The starting design, a 90-residue minibinder, lay with its first and fourth helices against a DUF3299 domain-containing protein from Burkholderiales. All structures and binding effects described here were computed, and none is an experimental finding.

Target: MRSLRAFGLAAGIALAAAGHAAHAQQAPHDPQTQMLPDARGAVPWSLLTRTSIQKVDGRLGPKFPDALRPLHGQTVKLQGYIIPLEPGLKHRRLLLSAWSPSCPFCLTAGPEAMVEVQMRRAVAHSLDAIVLQGRLQLLDNDPAGLFYRLVDAEPAAL

Starting binder: MSLEELKEEFREAVKFLLDKYSDLLSEEQREYLEEFSEEVVENVDDPEKMKELLKEFEEEFEDNDNLESFVWNFRNMLNIFKMQYKSLKQ

Structure prediction before any mutation:
């Protein structure tokens, strides 16, 4: 007859604090295990990653979302991580990836989650995501299987 | 990153792709690709052998309609590995 009183009152008061604990259960973005979130002012990775492979009339190639097609040849901003394609600490040619290179499988990101970049002027290496502005090219038959290229690229801000 | 670290990352990437597409790949195809991938690592310094290996891969999976996305992604991974390898070798 006595155990329920002490237990019930303590549990009832603690429930008010539990509401704030439930809010704390939302994990922050972890670049080692999560793709970059969409950034306002950049072409979103959520759009770029919708490109898929199709076979049409015996030819394999990317099918770009309708929202991407008007961006071909246009100046856009992209945010991503540098994957080096050249030796040294400056990059004239690089891959820009939705996935941090600290991700253990960044080679498996797939062509929908990377952009080949040709910089106007070499950019210094960075471990953080960077923003680049350049002319977007949609590639339908790249020999290396890439979908995207950004040419005449330069550092930018969102 | 060292050349040996990049080769290790390539081996892990192959394992990941084979697991991702495991519902579409036969056990024989997985075994072939594991052996093929070691041949890639052993020969990445030899452009003529790499050209032969890429041709062999394309021929082995020619007309596999259910593997179109896998073949494209595997070819893309091979080419990215080859480009990164050349960028680290001076």
């Amino acid at each position: 007859m006595r155990s329920l009183r002490a237990f019930g009152l303590a549990a009832g008061i603690a429930l008010a604090a539990a509401g704030h604990a439930a809010h704390a259960q939302q994990a922050p973005h972890d670049p080692q295990t999560q793709m970059l979130p969409d950034a306002r002012g950049a072409v979103p990775w959520s759009l770029l990653t919708r490109t898929s492979i199709q076979k049409v009339d015996g030819r394999l190639g990317p099918k770009f979302p309708d929202a991407l097609r008007p961006l071909h040849g246009q100046t856009v901003k992209l945010q991503g991580y540098i994957i080096p394609l050249e030796p040294g600490l400056k990059h004239r040619r690089l891959l820009l990836s939705a996935w941090s290179p600290s991700c253990p499988f960044c080679l498996t990101a797939g062509p929908e989650a990377m952009v080949e970049v040709q910089m106007r002027r070499a950019v210094a290496h960075s471990l953080d995501a960077i923003v680049l502005q350049g002319r977007l090219q949609l590639l339908d038959n790249d020999p290396a299987g890439l979908f995207y290229r950004l040419v005449d690229a330069e550092p930018a801000a969102l | 990153m060292s050349l040996e670290e990049l080769k290790e990352e390539f081996r892990e990437a192959v394992k990941f792709l084979l697991d991702k597409y495991s519902d579409l790949l036969s056990e024989e195809q997985r075994e072939y690709l594991e052996e093929f991938s070691e041949e890639v690592v052993e020969n990445v310094d030899d452009p003529e052998k790499m050209k032969e290996l890429l041709k062999e891969f394309e021929e082995e999976f020619e007309d596999n309609d259910n593997l179109e996305s896998f073949v494209w992604n595997f070819r893309n991974m091979l080419n990215i590995f080859k480009m990164q390898y050349k960028s680290l070798k001076q």

On helix 1, Ala13, Phe16 and Leu17 covered the target's Phe105, Leu107 and Thr108. Helix 4 ran across a broader, largely nonpolar surface, from Glu68, paired with target Lys55, through Trp72, Asn76 and Ile80 to Ser87, beside target Leu85 and Glu86. Each variant was built on the incumbent, the best design so far, and compared with it.

Once F16W and M77R were in the sequence, predicted affinity was far lower. On helix 1, Trp16 kept target Thr108 but traded Phe105 for Pro104. On helix 4, Met77 had rested on target Leu107, which Arg77 only grazed. A charge beside that leucine may have been costly, though neither swap was isolated.

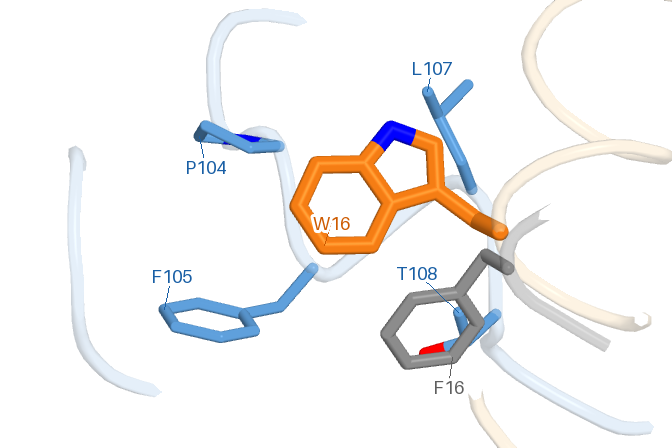
F16W near target Pro104, Phe105, Leu107 and Thr108, with the old side chain gray, the new one orange and target residues blue. In every panel, a dashed line is a polar contact in that particular model; the discussion ignores those that don't recur across predictions.

The predicted change in binding for E68L was a decrease. Leu68 still lay against target Lys55 and Leu60, but could not form the glutamate's salt bridge to the lysine. In this pose, nonpolar contact apparently did not repay the lost charge pair.

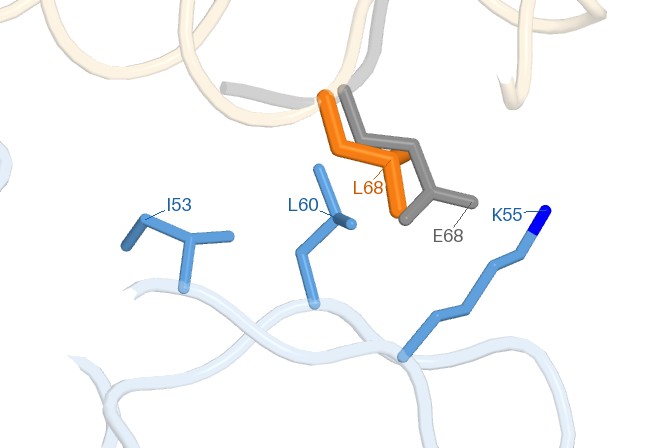
E68L beside target Ile53, Lys55 and Leu60.

With W72T and N76H engineered into the binder, the target was predicted to find it a looser partner. Trp72 had spread over target Ile53, Leu60, Gly61, Pro62, Gly145 and Phe147, hydrogen-bonding to the Gly145 backbone; Thr72 reached only Ile53 and Pro111. His76 met target Gly110 and Pro111 but lacked the asparagine's bond to the Ala144 backbone. Thinner coverage of the nonpolar patch was a plausible cause.

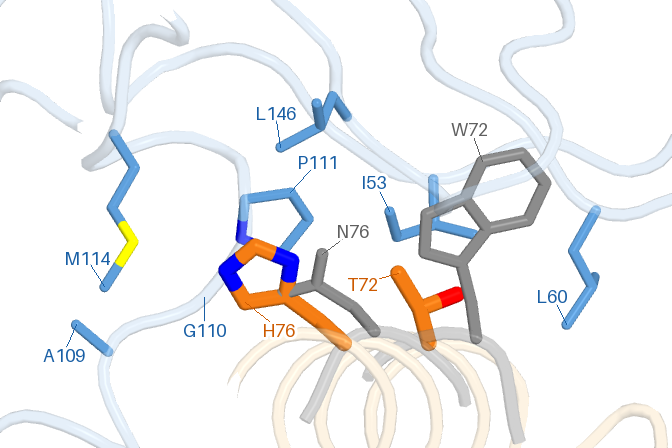
W72T and N76H among target Ile53, Leu60, Gly110 and Pro111.

Once N79Q and Q84L were in place on helix 4, computed affinity was lower. Gln79 stayed on target Ala144 and Leu84 on Ile83, like their predecessors, so their own contacts explained little. Elsewhere, binder Arg75 lost its hydrogen bond to the target's Pro143 backbone, and binder Ser87 left Glu86.

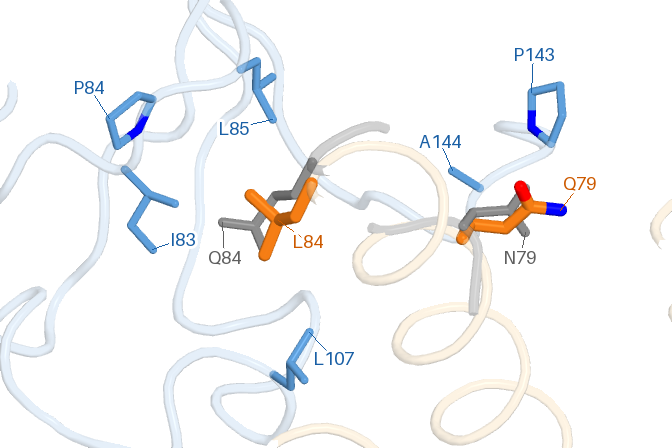
N79Q and Q84L with target Ile83, Pro84, Pro143 and Ala144.

For F16N with W72L, the modelled change in binding was a large decrease. Asn16 only brushed target Pro104 and Thr108, abandoning Phe105. Leu72 lost the tryptophan's hydrogen bond but still met target Ile53, Leu60 and Phe147, and added Pro111. That suggested the small, polar Asn16 was the greater liability, although the pair could not be separated.

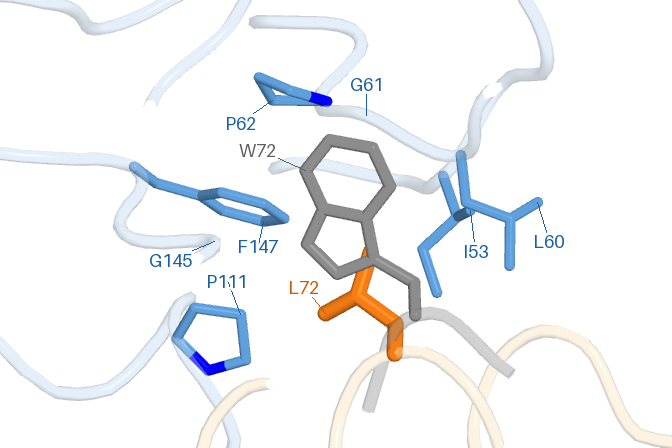
W72L facing target Ile53, Leu60, Pro111 and Phe147.

With N76V built in, the target was predicted to find the binder a far tighter partner, and this variant became the incumbent. Asn76 had touched target Pro111 and bonded to the Ala144 backbone. Val76 gave up that bond and sat against Pro111 and Gly145. Burying an amide costs it its water, so a less polar side chain probably suited this site. Farther along the helix, binder Gln84 gained a hydrogen bond to the target's Pro84 backbone, and binder Leu88 reached Pro87.

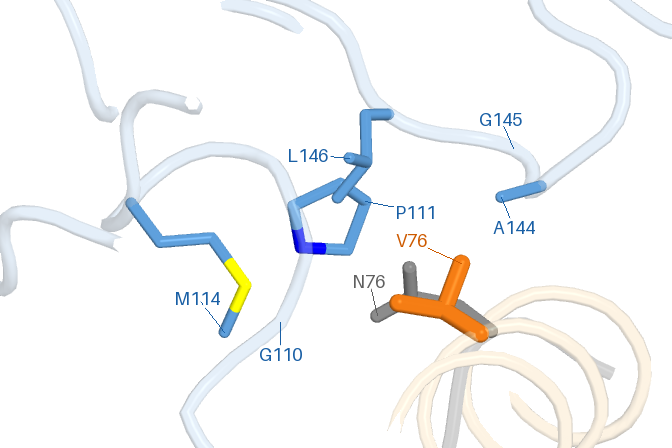
N76V beside target Pro111, Ala144 and Gly145.

Once I80N and Q84L were introduced, expected affinity was far lower. Ile80 had nestled among target Leu95, Leu107 and Met114, which Asn80 scarcely reached. Leu84 could not hydrogen-bond to the target's Pro84 backbone and lost the contact with Leu85. Each swap put mismatched chemistry at its site, and either could have contributed.

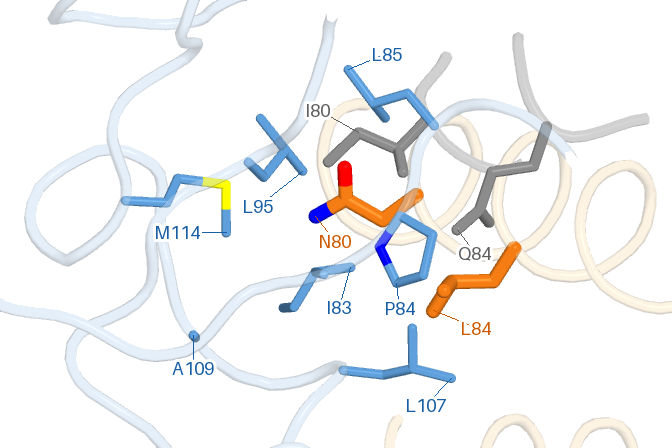
I80N and Q84L with target Pro84, Leu85, Leu95, Leu107 and Met114.

The predicted change for M77L was essentially none, and the incumbent stayed. Leucine leaned on target Leu107 as methionine had, suggesting that either greasy side chain would serve.

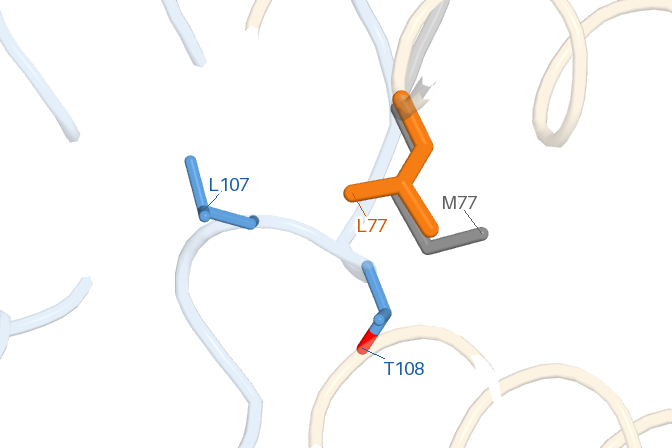
M77L next to target Leu107 and Thr108.

Given F16I and V76Y, the target was predicted to find the binder a largely unchanged partner. Ile16 preserved the phenylalanine's contacts with target Phe105 and Thr108. Tyr76 kept target Pro111 and exchanged Gly145 for Gly110, while binder Gln84 lost its backbone bond. Both positions seemed to accept other hydrophobic shapes, though opposing effects might have cancelled. Neither swap was kept.

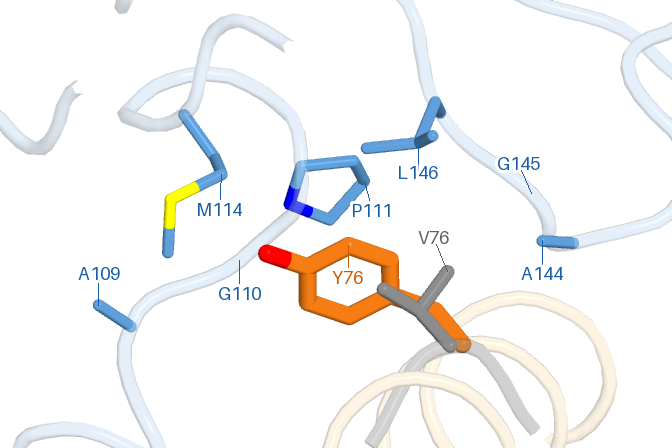
V76Y near target Gly110, Pro111 and Gly145.

Once N79E was in the sequence, modelled affinity was about the same. Glu79 touched target Ala144 as the asparagine had, and binder Arg75 regained its bond to the Pro143 backbone without evident benefit. The added charge appeared tolerable but was not carried forward.

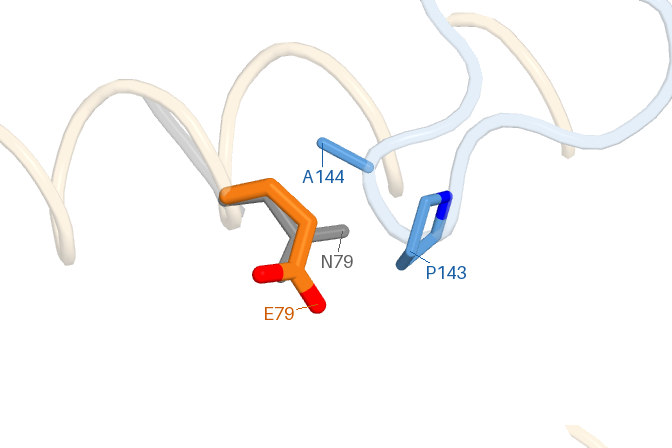
N79E beside target Pro143 and Ala144.

For W72D, the computed change in binding was a large decrease. The variant could not be placed on the target with confidence, so its contacts were unknown. Presumably a short, charged side chain was ill suited to the patch around target Ile53, Leu60 and Phe147 that the tryptophan had covered.

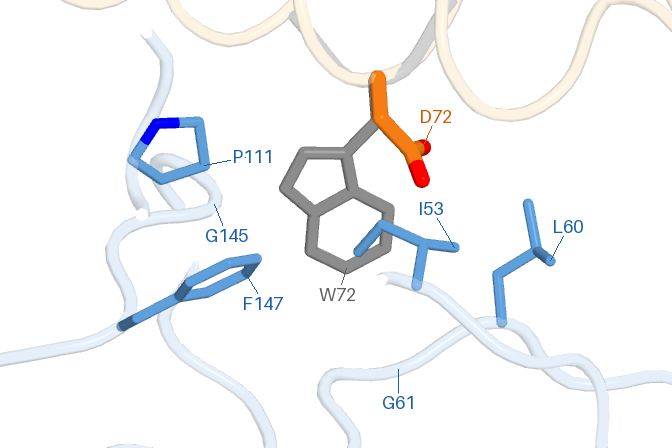
W72D, laid onto the earlier design's pose, with target Ile53, Leu60 and Phe147.

With F10M and S87L engineered in, the target was expected to find the binder a looser partner. Position 10, on helix 1, had no persistent target contact either way. Near the end of helix 4, Leu87 lay on target Leu85 and Glu86 but forfeited the serine's hydrogen bond to the Leu85 backbone. That loss may have mattered, as may altered packing within the binder around Met10.

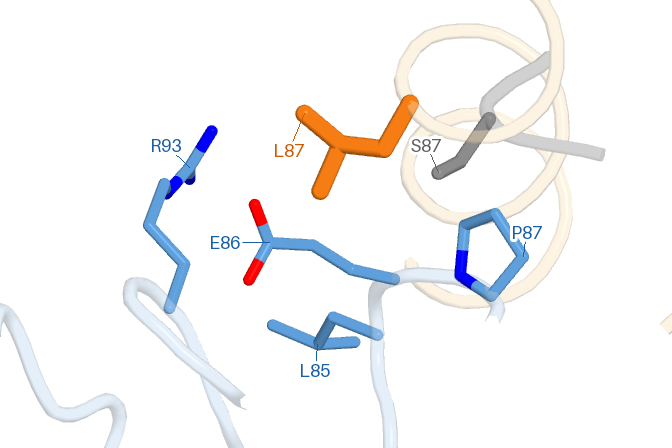
S87L against target Leu85, Glu86 and Pro87.

Once A13V and W72V were in the sequence, predicted affinity was higher, making this the new incumbent. Val13 remained on target Leu107. Val72 lost the tryptophan's bond to target Gly145 but held Ile53, Leu60 and Phe147 and added Pro111. The pose shifted: binder Lys20 bonded to the target's Thr108 backbone, Val71 reached target Leu60, and Glu68 lost its salt bridge. A compact hydrophobe at 72 may have let the helices settle differently, but neither valine could be credited alone.

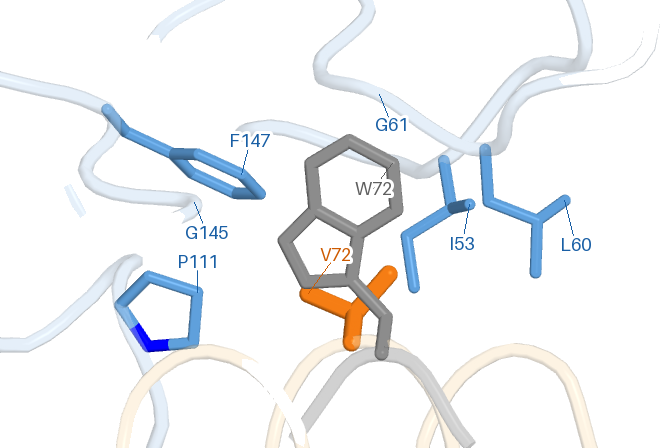
W72V among target Ile53, Leu60, Pro111 and Phe147.

The modelled change in binding for Y85A was negligible, and the swap was not kept. Although position 85 lay on helix 4, neither tyrosine nor alanine there made lasting contact with the target.

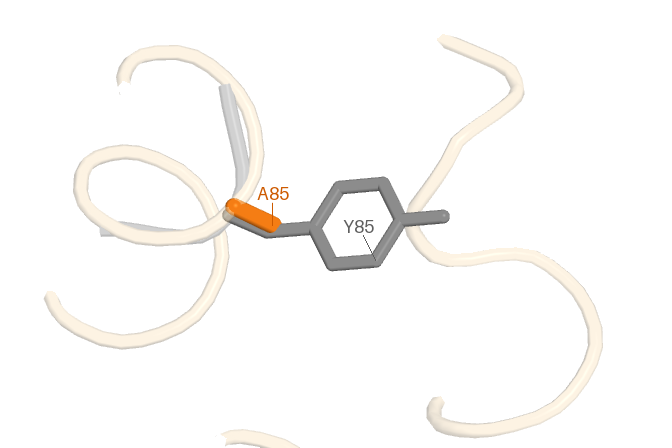
Y85A, with no target residue close enough to be drawn.

With E9Q built in, the target was predicted to find the binder much the same partner, so the incumbent stood. Glu9, on helix 1, had no stable target contact, and Gln9 merely skimmed target Leu107. The charge seemed unimportant at this fringe.

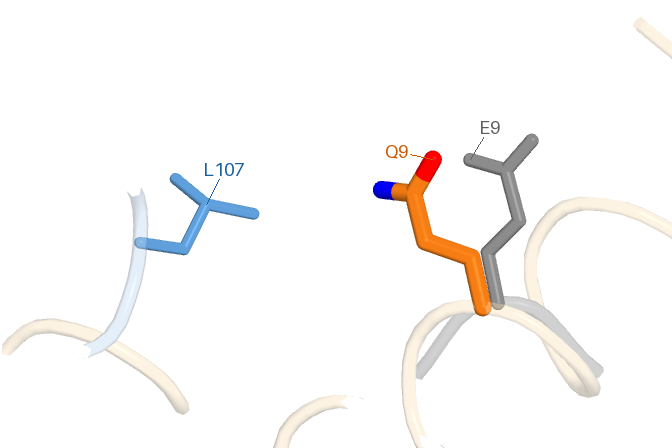
E9Q near target Leu107.

The best design overall carried A13V, W72V and N76V. It had a confidently modelled interface and was predicted to bind far better than the start.

Final binder: MSLEELKEEFREVVKFLLDKYSDLLSEEQREYLEEFSEEVVENVDDPEKMKELLKEFEEEFEDNDNLESFVVNFRVMLNIFKMQYKSLKQ

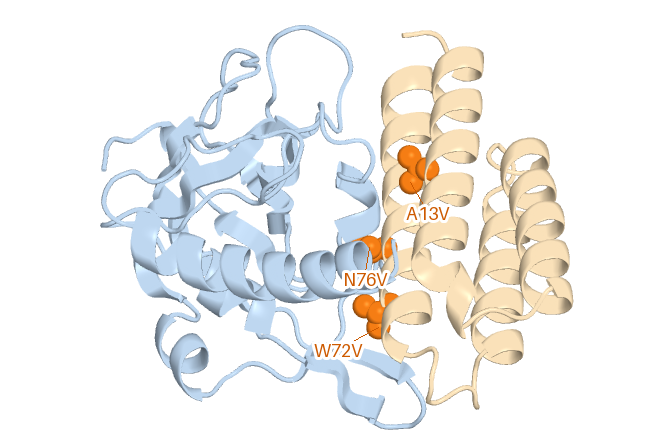
The final complex, with the target pale blue, the binder pale orange and the side chains that differ from the start as orange spheres.

For this target, the predictions favored a hydrophobic stripe along binder helix 4: valine at 72 against target Ile53, Leu60 and Phe147, valine at 76 against Pro111, and isoleucine at 80 among Leu95, Leu107 and Met114. Replacing Asn76 with valine was the clearest single gain. On helix 1, they favored Val13 on target Leu107 and phenylalanine, or perhaps isoleucine, at 16 on Phe105. Binder position 77 accepted methionine or leucine, while 9, 79 and 85 tolerated the swaps tried.

Polar groups were favored around this stripe, where binder Lys20, Gln84 and Ser87 could bond to target backbone. Glutamate at 68 was preferred to leucine in the starting pose, though its salt bridge was absent from the final one. The predictions argued most directly against aspartate at 72. On the weaker evidence of paired swaps, they also discouraged asparagine at 16 or 80, tryptophan at 16, arginine at 77, and leucine at 84 or 87.